# Fitting a minibinder to a Methanobrevibacter DUF1858 protein

How should a binder cover a surface where greasy side chains lie right beside charged ones? This site on a DUF1858 domain-containing protein from Methanobrevibacter poses that problem. Burying nonpolar groups is generally favorable, while taking water away from a charge carries a cost.

Target sequence: MVEITSKTKYMDLLNEYPLLKTDLVKKNPKFGFLVTPMGKISLWESDLSEVSERAEMTVEDTVNLFIELVNSY

Starting binder, 73 residues: SENLTPEEAARKRATLRRLLPEAEQEYRDTVAALRAAAGRIGEDVAARLIAEMTRWFAEAVRRFNELMRKLSQ

The two are predicted to dock like this:
């Protein structure tokens, strides 16, 4: 089980859980750009706190979204 | 800014090398779609969206070059 916090790297989660690419967009359309190849390059070294800024979500809501989805797989 | 093993650096370089052509193809496809839609959405709207996508792609290329340099030490 992977520990998910605000410091967890976005790309580590996308690589470990391929379904995140689809499911993040279903939950919040603001992830639409963030899961594209351009978005992945832009967020290459980013943690979830930086992702939350791009998704216009709180850090807490962002972390909880990833926890919810990852636990469902 | 990370202390990566040679194997980790090689995997990250390989992933980035796959992502850049995908980002370029996505960029070209998006621009082509916007041009095809210009009559429907308005020429001015299409031009603004193309300019925005062009800026984001240029930033992705710059980021890619920085990351590849860092991973090659």
């Amino acid at each position: 089980m992977v520990e998910i916090t605000s410091k967890t790297k976005y790309m580590d989660l996308l690589n470990e859980y391929p379904l995140l690419k689809t499911d993040l967009v279903k939950k919040n359309p603001k992830f639409g750009f963030l899961v594209t190849p351009m978005g992945k390059i832009s967020l290459w070294e980013s943690d979830l706190s930086e992702v939350s800024e791009r998704a216009e979500m709180t850090v807490e809501d962002t972390v909880n979204l990833f926890i919810e989805l990852v636990n469902s797989y | 800014s990370e202390n990566l093993t040679p194997e980790e650096a090689a995997r990250k370089r390989a992933t980035l090398r796959r992502l850049l052509p995908e980002a370029e193809q996505e960029y070209r496809d998006t621009v082509a779609a916007l041009r095809a839609a210009a009559g429907r959405i308005g020429e001015d709207v299409a031009a603004r969206l193309i300019a925005e996508m062009t800026r984001w792609f240029a930033e992705a290329v710059r980021r890619f070059n920085e990351l590849m340099r860092k991973l090659s030490q």

The target's helices present nonpolar F33, P37, M38 and I41, polar S42, and positive K40 and R54. Its loops add T36, W44 and negative E45. The binder faces them with two helices.

Nothing here is measured in a lab: every structure and outcome is a computed prediction. Replacements are always in the binder, and each variant is built on and compared with the incumbent, the best design so far.

## Along the target from T36 to E45

Problem: Binder L19, on helix 1, rests against target P37, K40, I41 and W44. If we swap in L19M, does the binder hold on any differently?

Solution: Yes, its predicted hold loosens, so leucine stays. Methionine reaches the same residues, but binder K12 loses target W44. Leucine's branched shape may fit better than a flexible chain.

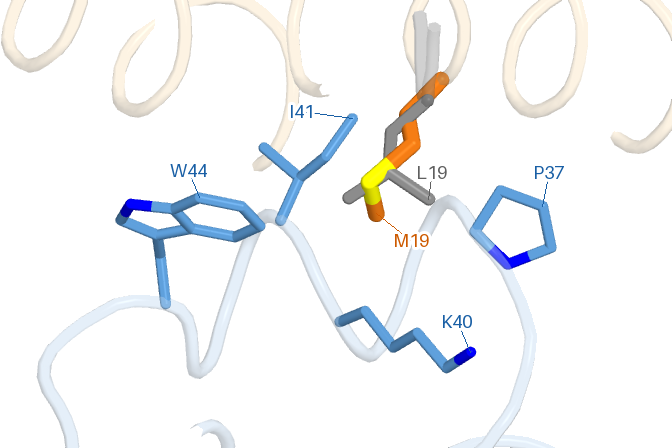
L19M beside target P37, K40, I41 and W44, with the old side chain gray, the new one orange and target residues blue. Dashes in these pictures mark polar contacts in a single prediction; the text follows the consensus of the predictions, so the two can differ.

Problem: Binder E26, on helix 1, lies against target T36 and M38. Is E26Q good or bad for binding?

Solution: Good, by prediction, and it becomes the incumbent. Glutamine keeps both contacts and adds hydrogen bonds to target T36 and the M38 backbone. A neutral group of the same reach probably suits this uncharged spot better than a carboxylate.

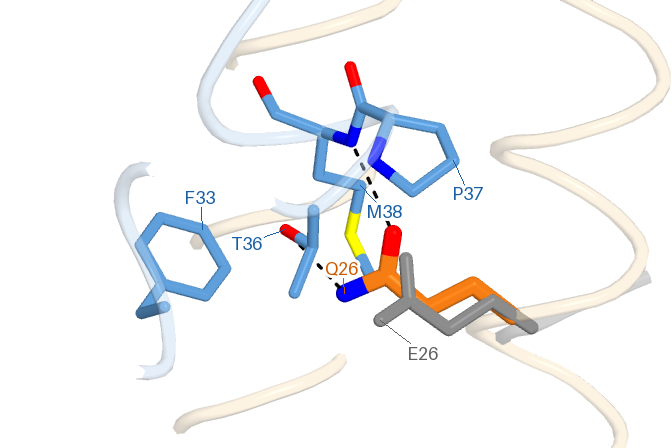
E26Q with target F33, T36, P37 and M38.

Problem: Binder R63, on helix 2, touches target I41 and forms a salt bridge with E45. Is R63H worth pursuing?

Solution: Not for binding, which is predicted to be about unchanged, so arginine stays. Histidine trades those contacts for a hydrogen bond to the backbone of target I41, which may offset the loss.

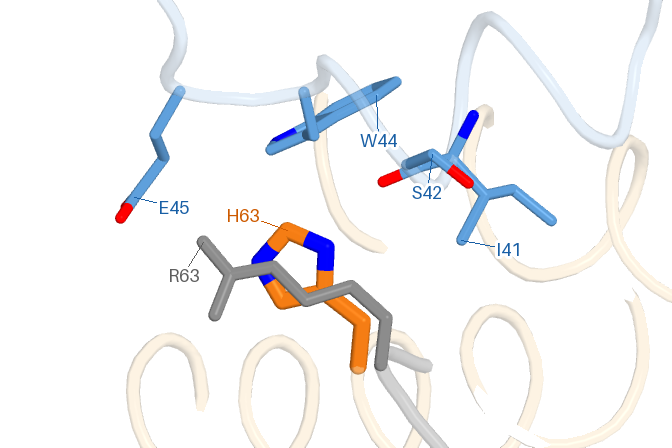
R63H with target I41, S42, W44 and E45.

Problem: Binder L19 still sits among target P37, K40, I41 and W44. Is L19V predicted to strengthen or weaken binding?

Solution: It is predicted to weaken it and is dropped. Valine misses target K40 and binder K12 leaves target W44, although binder M53 gains target F33. Valine is probably too short to fill the space.

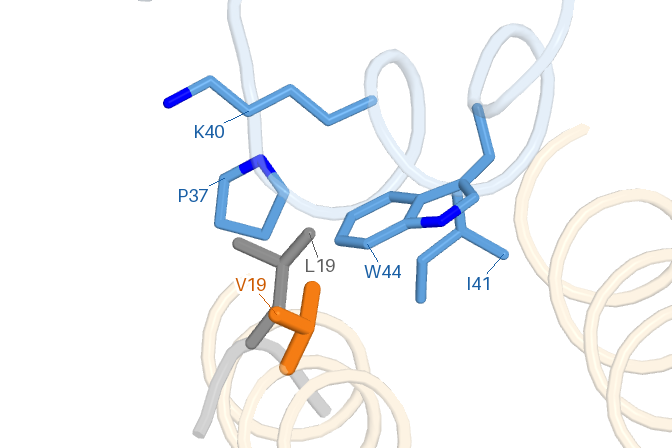
L19V with target P37, K40, I41 and W44.

Problem: L19E puts an acid in place of that same leucine, next to target K40. Can it out-bind the incumbent?

Solution: No, its predicted binding falls short. Glutamate forms a salt bridge with target K40 and keeps I41 and W44 but loses P37, while binder K12 again parts from target W44. The ion pair apparently cannot repay placing a charge among nonpolar neighbors.

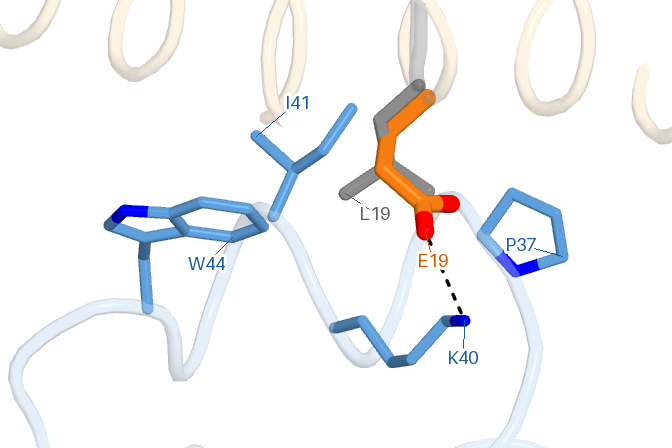
L19E with target P37, K40, I41 and W44.

Problem: Binder L19 contacts target P37, K40, I41 and W44, while binder L67, on helix 2, meets target W44 and E45. Does swapping in L19D/L67W change the hold?

Solution: Yes, the modelled hold is far weaker, and neither is kept. Aspartate retains only target I41, while tryptophan keeps the partners of binder L67. Other contacts shift, including a new salt bridge from binder K12 to target E45. Lost packing at position 19 is a plausible cause, but either replacement may contribute.

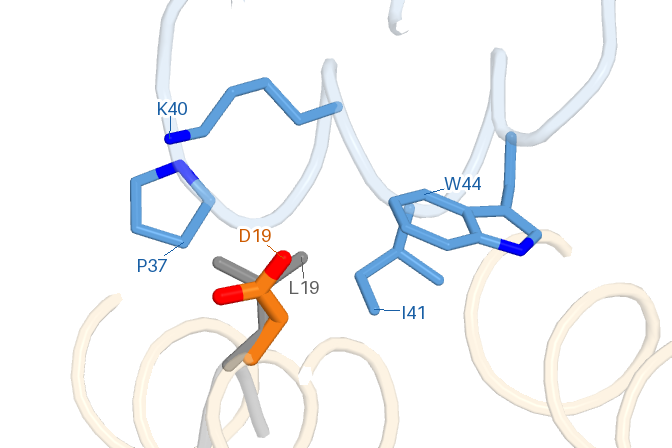
L19D with target P37, K40, I41 and W44.

## Around the rim: target W44, R54 and T36

Problem: Binder L16, on helix 1, leans on target W44. Good or bad for binding: L16S?

Solution: Bad, as computed, so the incumbent stands. Serine still touches target W44 and hydrogen-bonds to it. Elsewhere, contacts form with target M38 and S42, while binder R63 loses target I41. The broad indole ring may prefer leucine's nonpolar surface.

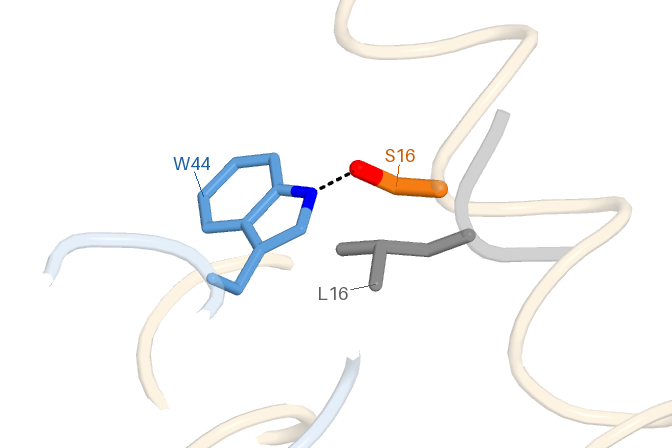
L16S with target W44.

Problem: Binder E59, on helix 2, has no consistent partner on the target. Is E59D worth pursuing?

Solution: Not for binding, which is predicted to stay much the same, so glutamate remains. Aspartate finds no lasting partner either, so shortening this acid probably disturbs little.

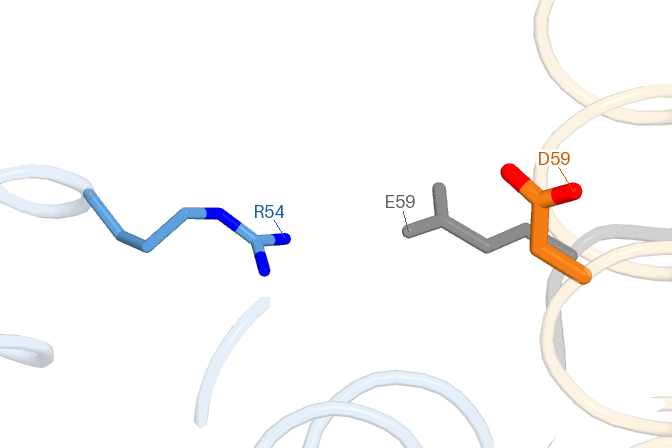
E59D with target R54.

Problem: Binder Q26 lies against target T36 and M38, hydrogen-bonding to both. Should we expect Q26N to strengthen or weaken binding?

Solution: The prediction is weaker binding, and glutamine stays. Asparagine only grazes those residues. It carries the same amide on a chain one carbon shorter, which suggests that reach matters.

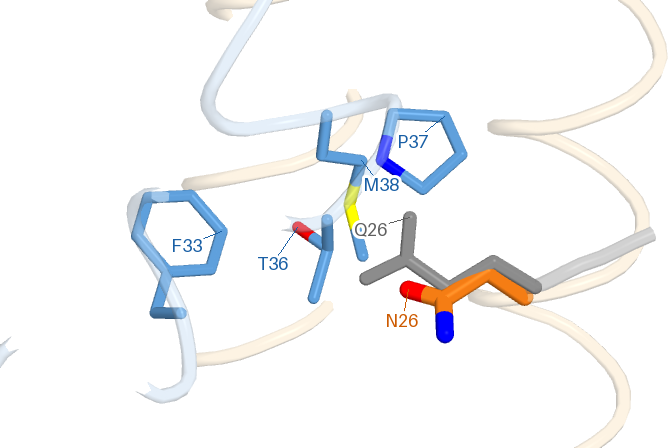
Q26N with target F33, T36, P37 and M38.

## Around target P37, I41 and W44

Problem: Binder L16 contacts target W44, and binder F64, on helix 2, just brushes target I41. Can L16M/F64I out-bind the incumbent?

Solution: No, it is predicted to fall short. Methionine keeps target W44, and isoleucine settles against target I41. These contacts do not explain the decline, and neither replacement can be singled out.

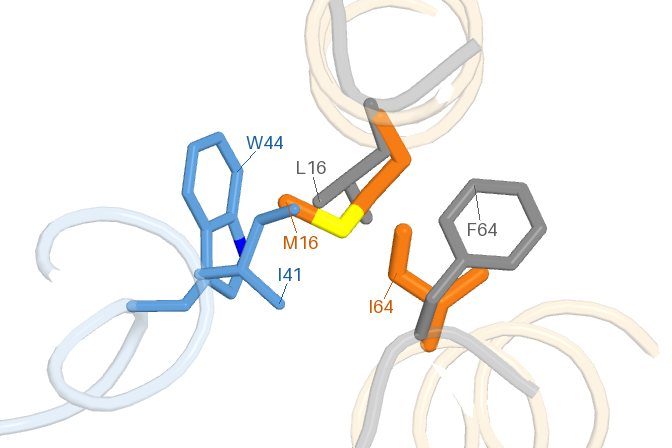
L16M/F64I with target I41 and W44.

Problem: On helix 1, binder L16 meets target W44 and binder A23 nestles against target P37 and M38. With L16Y/A23F swapped in, does the binder hold on differently?

Solution: Yes, its predicted hold is far weaker, and the pair is dropped. The binder cannot be placed reliably, so its new contacts are unknown. Both side chains grow, and either ring might crowd the interface.

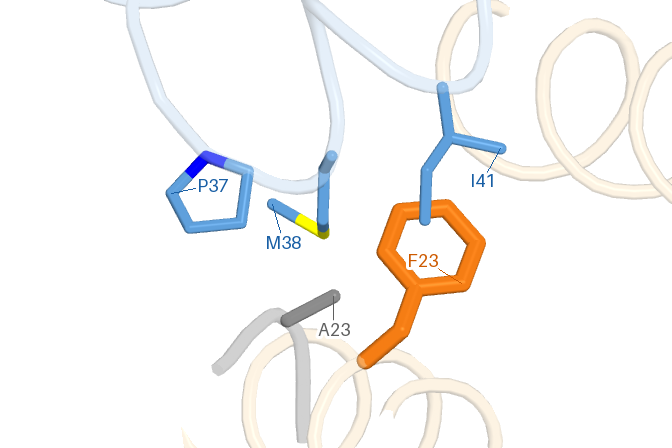
A23F with target P37, M38 and I41.

Problem: Binder K12, on helix 1, touches target W44, while binder R63 meets target I41 and pairs with E45. Is K12D/R63K good or bad for binding?

Solution: Good, by prediction, and both replacements join E26Q in the incumbent. Aspartate still touches target W44. Lysine keeps target I41 and the E45 salt bridge, and also lies against E45. Meanwhile, binder L19 loses target K40, and binder E66 sits near the like charge of target E45. Lysine may fit more snugly, but neither replacement is tested alone.

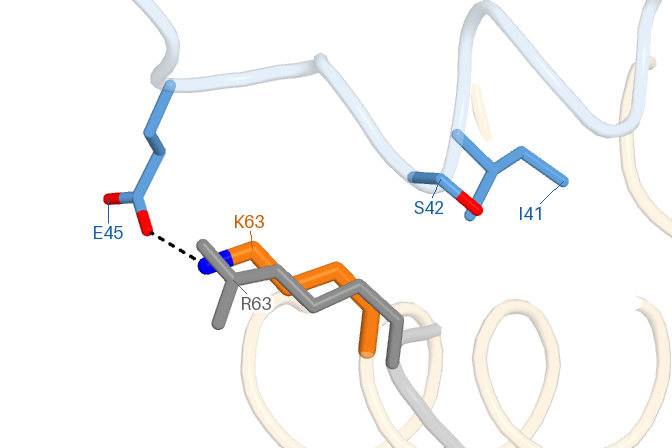
R63K with target I41, S42 and E45.

Problem: Binder E22, on helix 1, rests on target P37. Is E22M worth pursuing?

Solution: Not for binding, as computed affinity hardly moves, and glutamate stays. Methionine makes the same contact, suggesting that either side chain offers the proline enough surface.

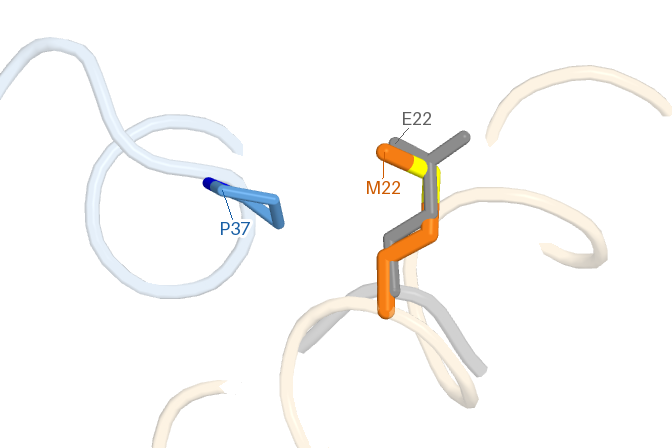
E22M with target P37.

## The face of binder helix 2

Problem: Binder A60 sits against target M38 and I41. Is A60Y predicted to strengthen or weaken binding?

Solution: It is predicted to weaken it greatly, so alanine stays. Tyrosine touches target F33, M38 and S42 but not I41. Binder E59 loses a salt bridge it makes with target R54 in the incumbent, and binder K63 no longer nestles against target E45. The large ring probably forces the helix out of its close fit.

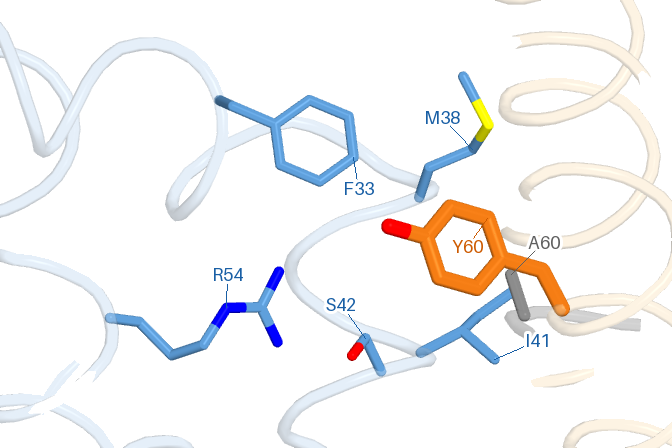
A60Y with target F33, M38, I41, S42 and R54.

Problem: Binder L67 contacts target W44 and E45. Can L67W, this time alone, out-bind the incumbent?

Solution: No, its modelled binding falls short. Tryptophan keeps both partners and hydrogen-bonds to the backbone of target I41, and binder L19 regains target K40. However, binder K63 loses target I41 and E45, salt bridge included. The bulky ring seems to displace its neighbor.

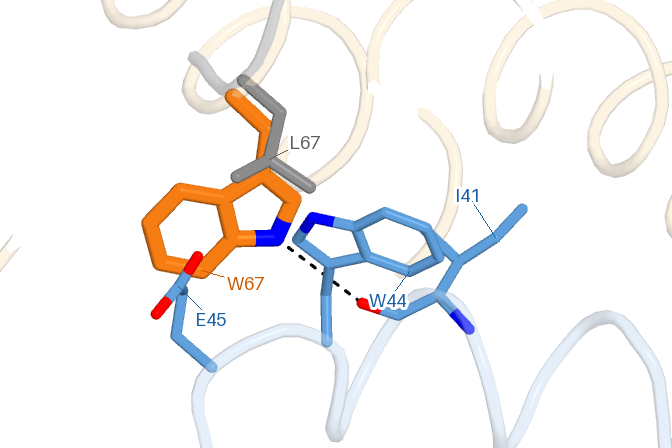
L67W with target I41, W44 and E45.

Problem: Binder W56 lies against target F33 and R54. If we swap in W56L, does the hold change?

Solution: Yes, the binder is predicted to hold on better, and W56L enters the incumbent. Leucine keeps target F33 and gives up R54. The contacts alone do not explain the gain, though a smaller side chain may let the helix seat more easily.

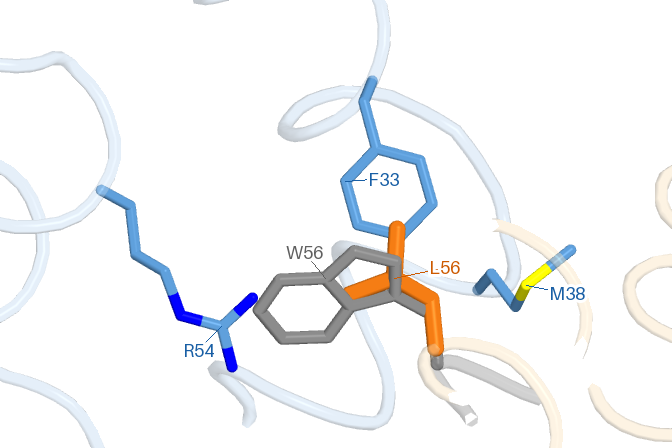
W56L with target F33, M38 and R54.

## Both helices near target F33, T36 and I41

Problem: Binder L20, on helix 1, now only skims target I41, while binder L56 meets target F33. Good or bad for binding: L20P/L56I?

Solution: Very bad, by prediction, so both leucines stay. No dependable bound arrangement emerges. Proline lacks the backbone NH that a helix uses for hydrogen bonding and may disrupt helix 1, but its effect cannot be separated from that of L56I.

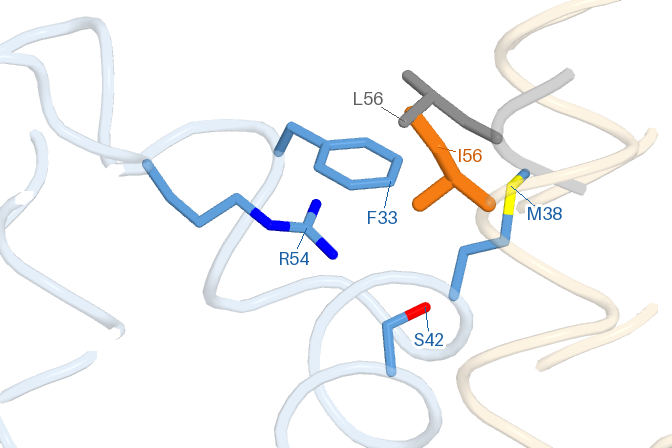
L56I, with the variant laid onto the earlier design's pose, beside target F33, M38, S42 and R54.

Problem: Binder Q26 touches target T36 and M38, with hydrogen bonds to T36 and the M38 backbone. Is Q26H worth pursuing?

Solution: Not for binding, which is expected to be about equal, so glutamine stays. Histidine touches target T36 without those hydrogen bonds, and binder L20 gains packing against target I41. The bonds therefore seem replaceable, provided a largely neutral side chain reaches the target.

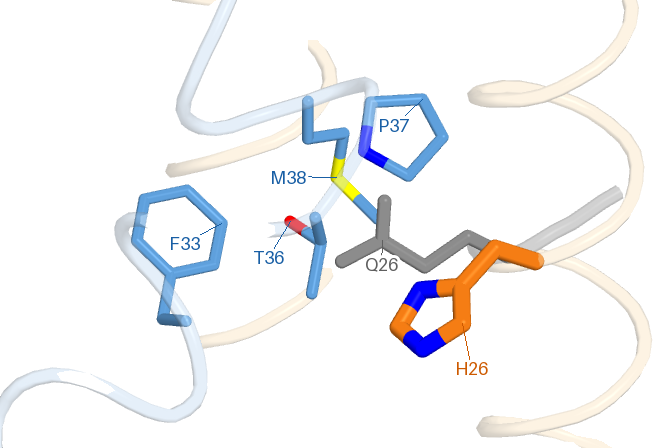
Q26H with target F33, T36, P37 and M38.

## What the whole site asks of a binder

The best design of the series carries K12D/E26Q/W56L/R63K. It is predicted to bind far better than the start, and its interface is modelled with confidence.

Final sequence: SENLTPEEAARDRATLRRLLPEAEQQYRDTVAALRAAAGRIGEDVAARLIAEMTRLFAEAVRKFNELMRKLSQ

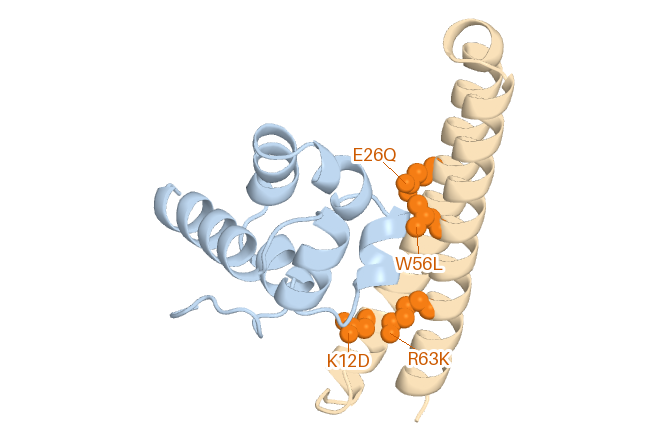
The whole final complex, with the target pale blue, the binder pale orange and side chains that differ from the start as orange spheres.

The predictions favor medium-sized nonpolar side chains across the interface: binder L19 against target P37, I41 and W44, binder L16 and L67 beside target W44, and binder L56 on target F33. Binder M53 and F57 also cover target M38 but are never varied. Small alanine is favored over tyrosine at binder position 60. Position 23 may likewise need to stay small, though that evidence comes from a paired replacement.

At the polar edges, the predictions favor a neutral side chain at binder position 26 that reaches target T36, such as glutamine or histidine. Binder K63 and K70 pair with target E45, with K63 favored in combination with binder D12. Binder positions 22 and 59 tolerate the replacements tried.

The predictions argue against shortening or charging binder L19, exchanging it for methionine, placing serine at 16, putting large rings at 56, 60 or 67, and probably introducing proline into helix 1. A new hydrogen bond or salt bridge does not by itself improve predicted binding, so check first that the side chain fits its space.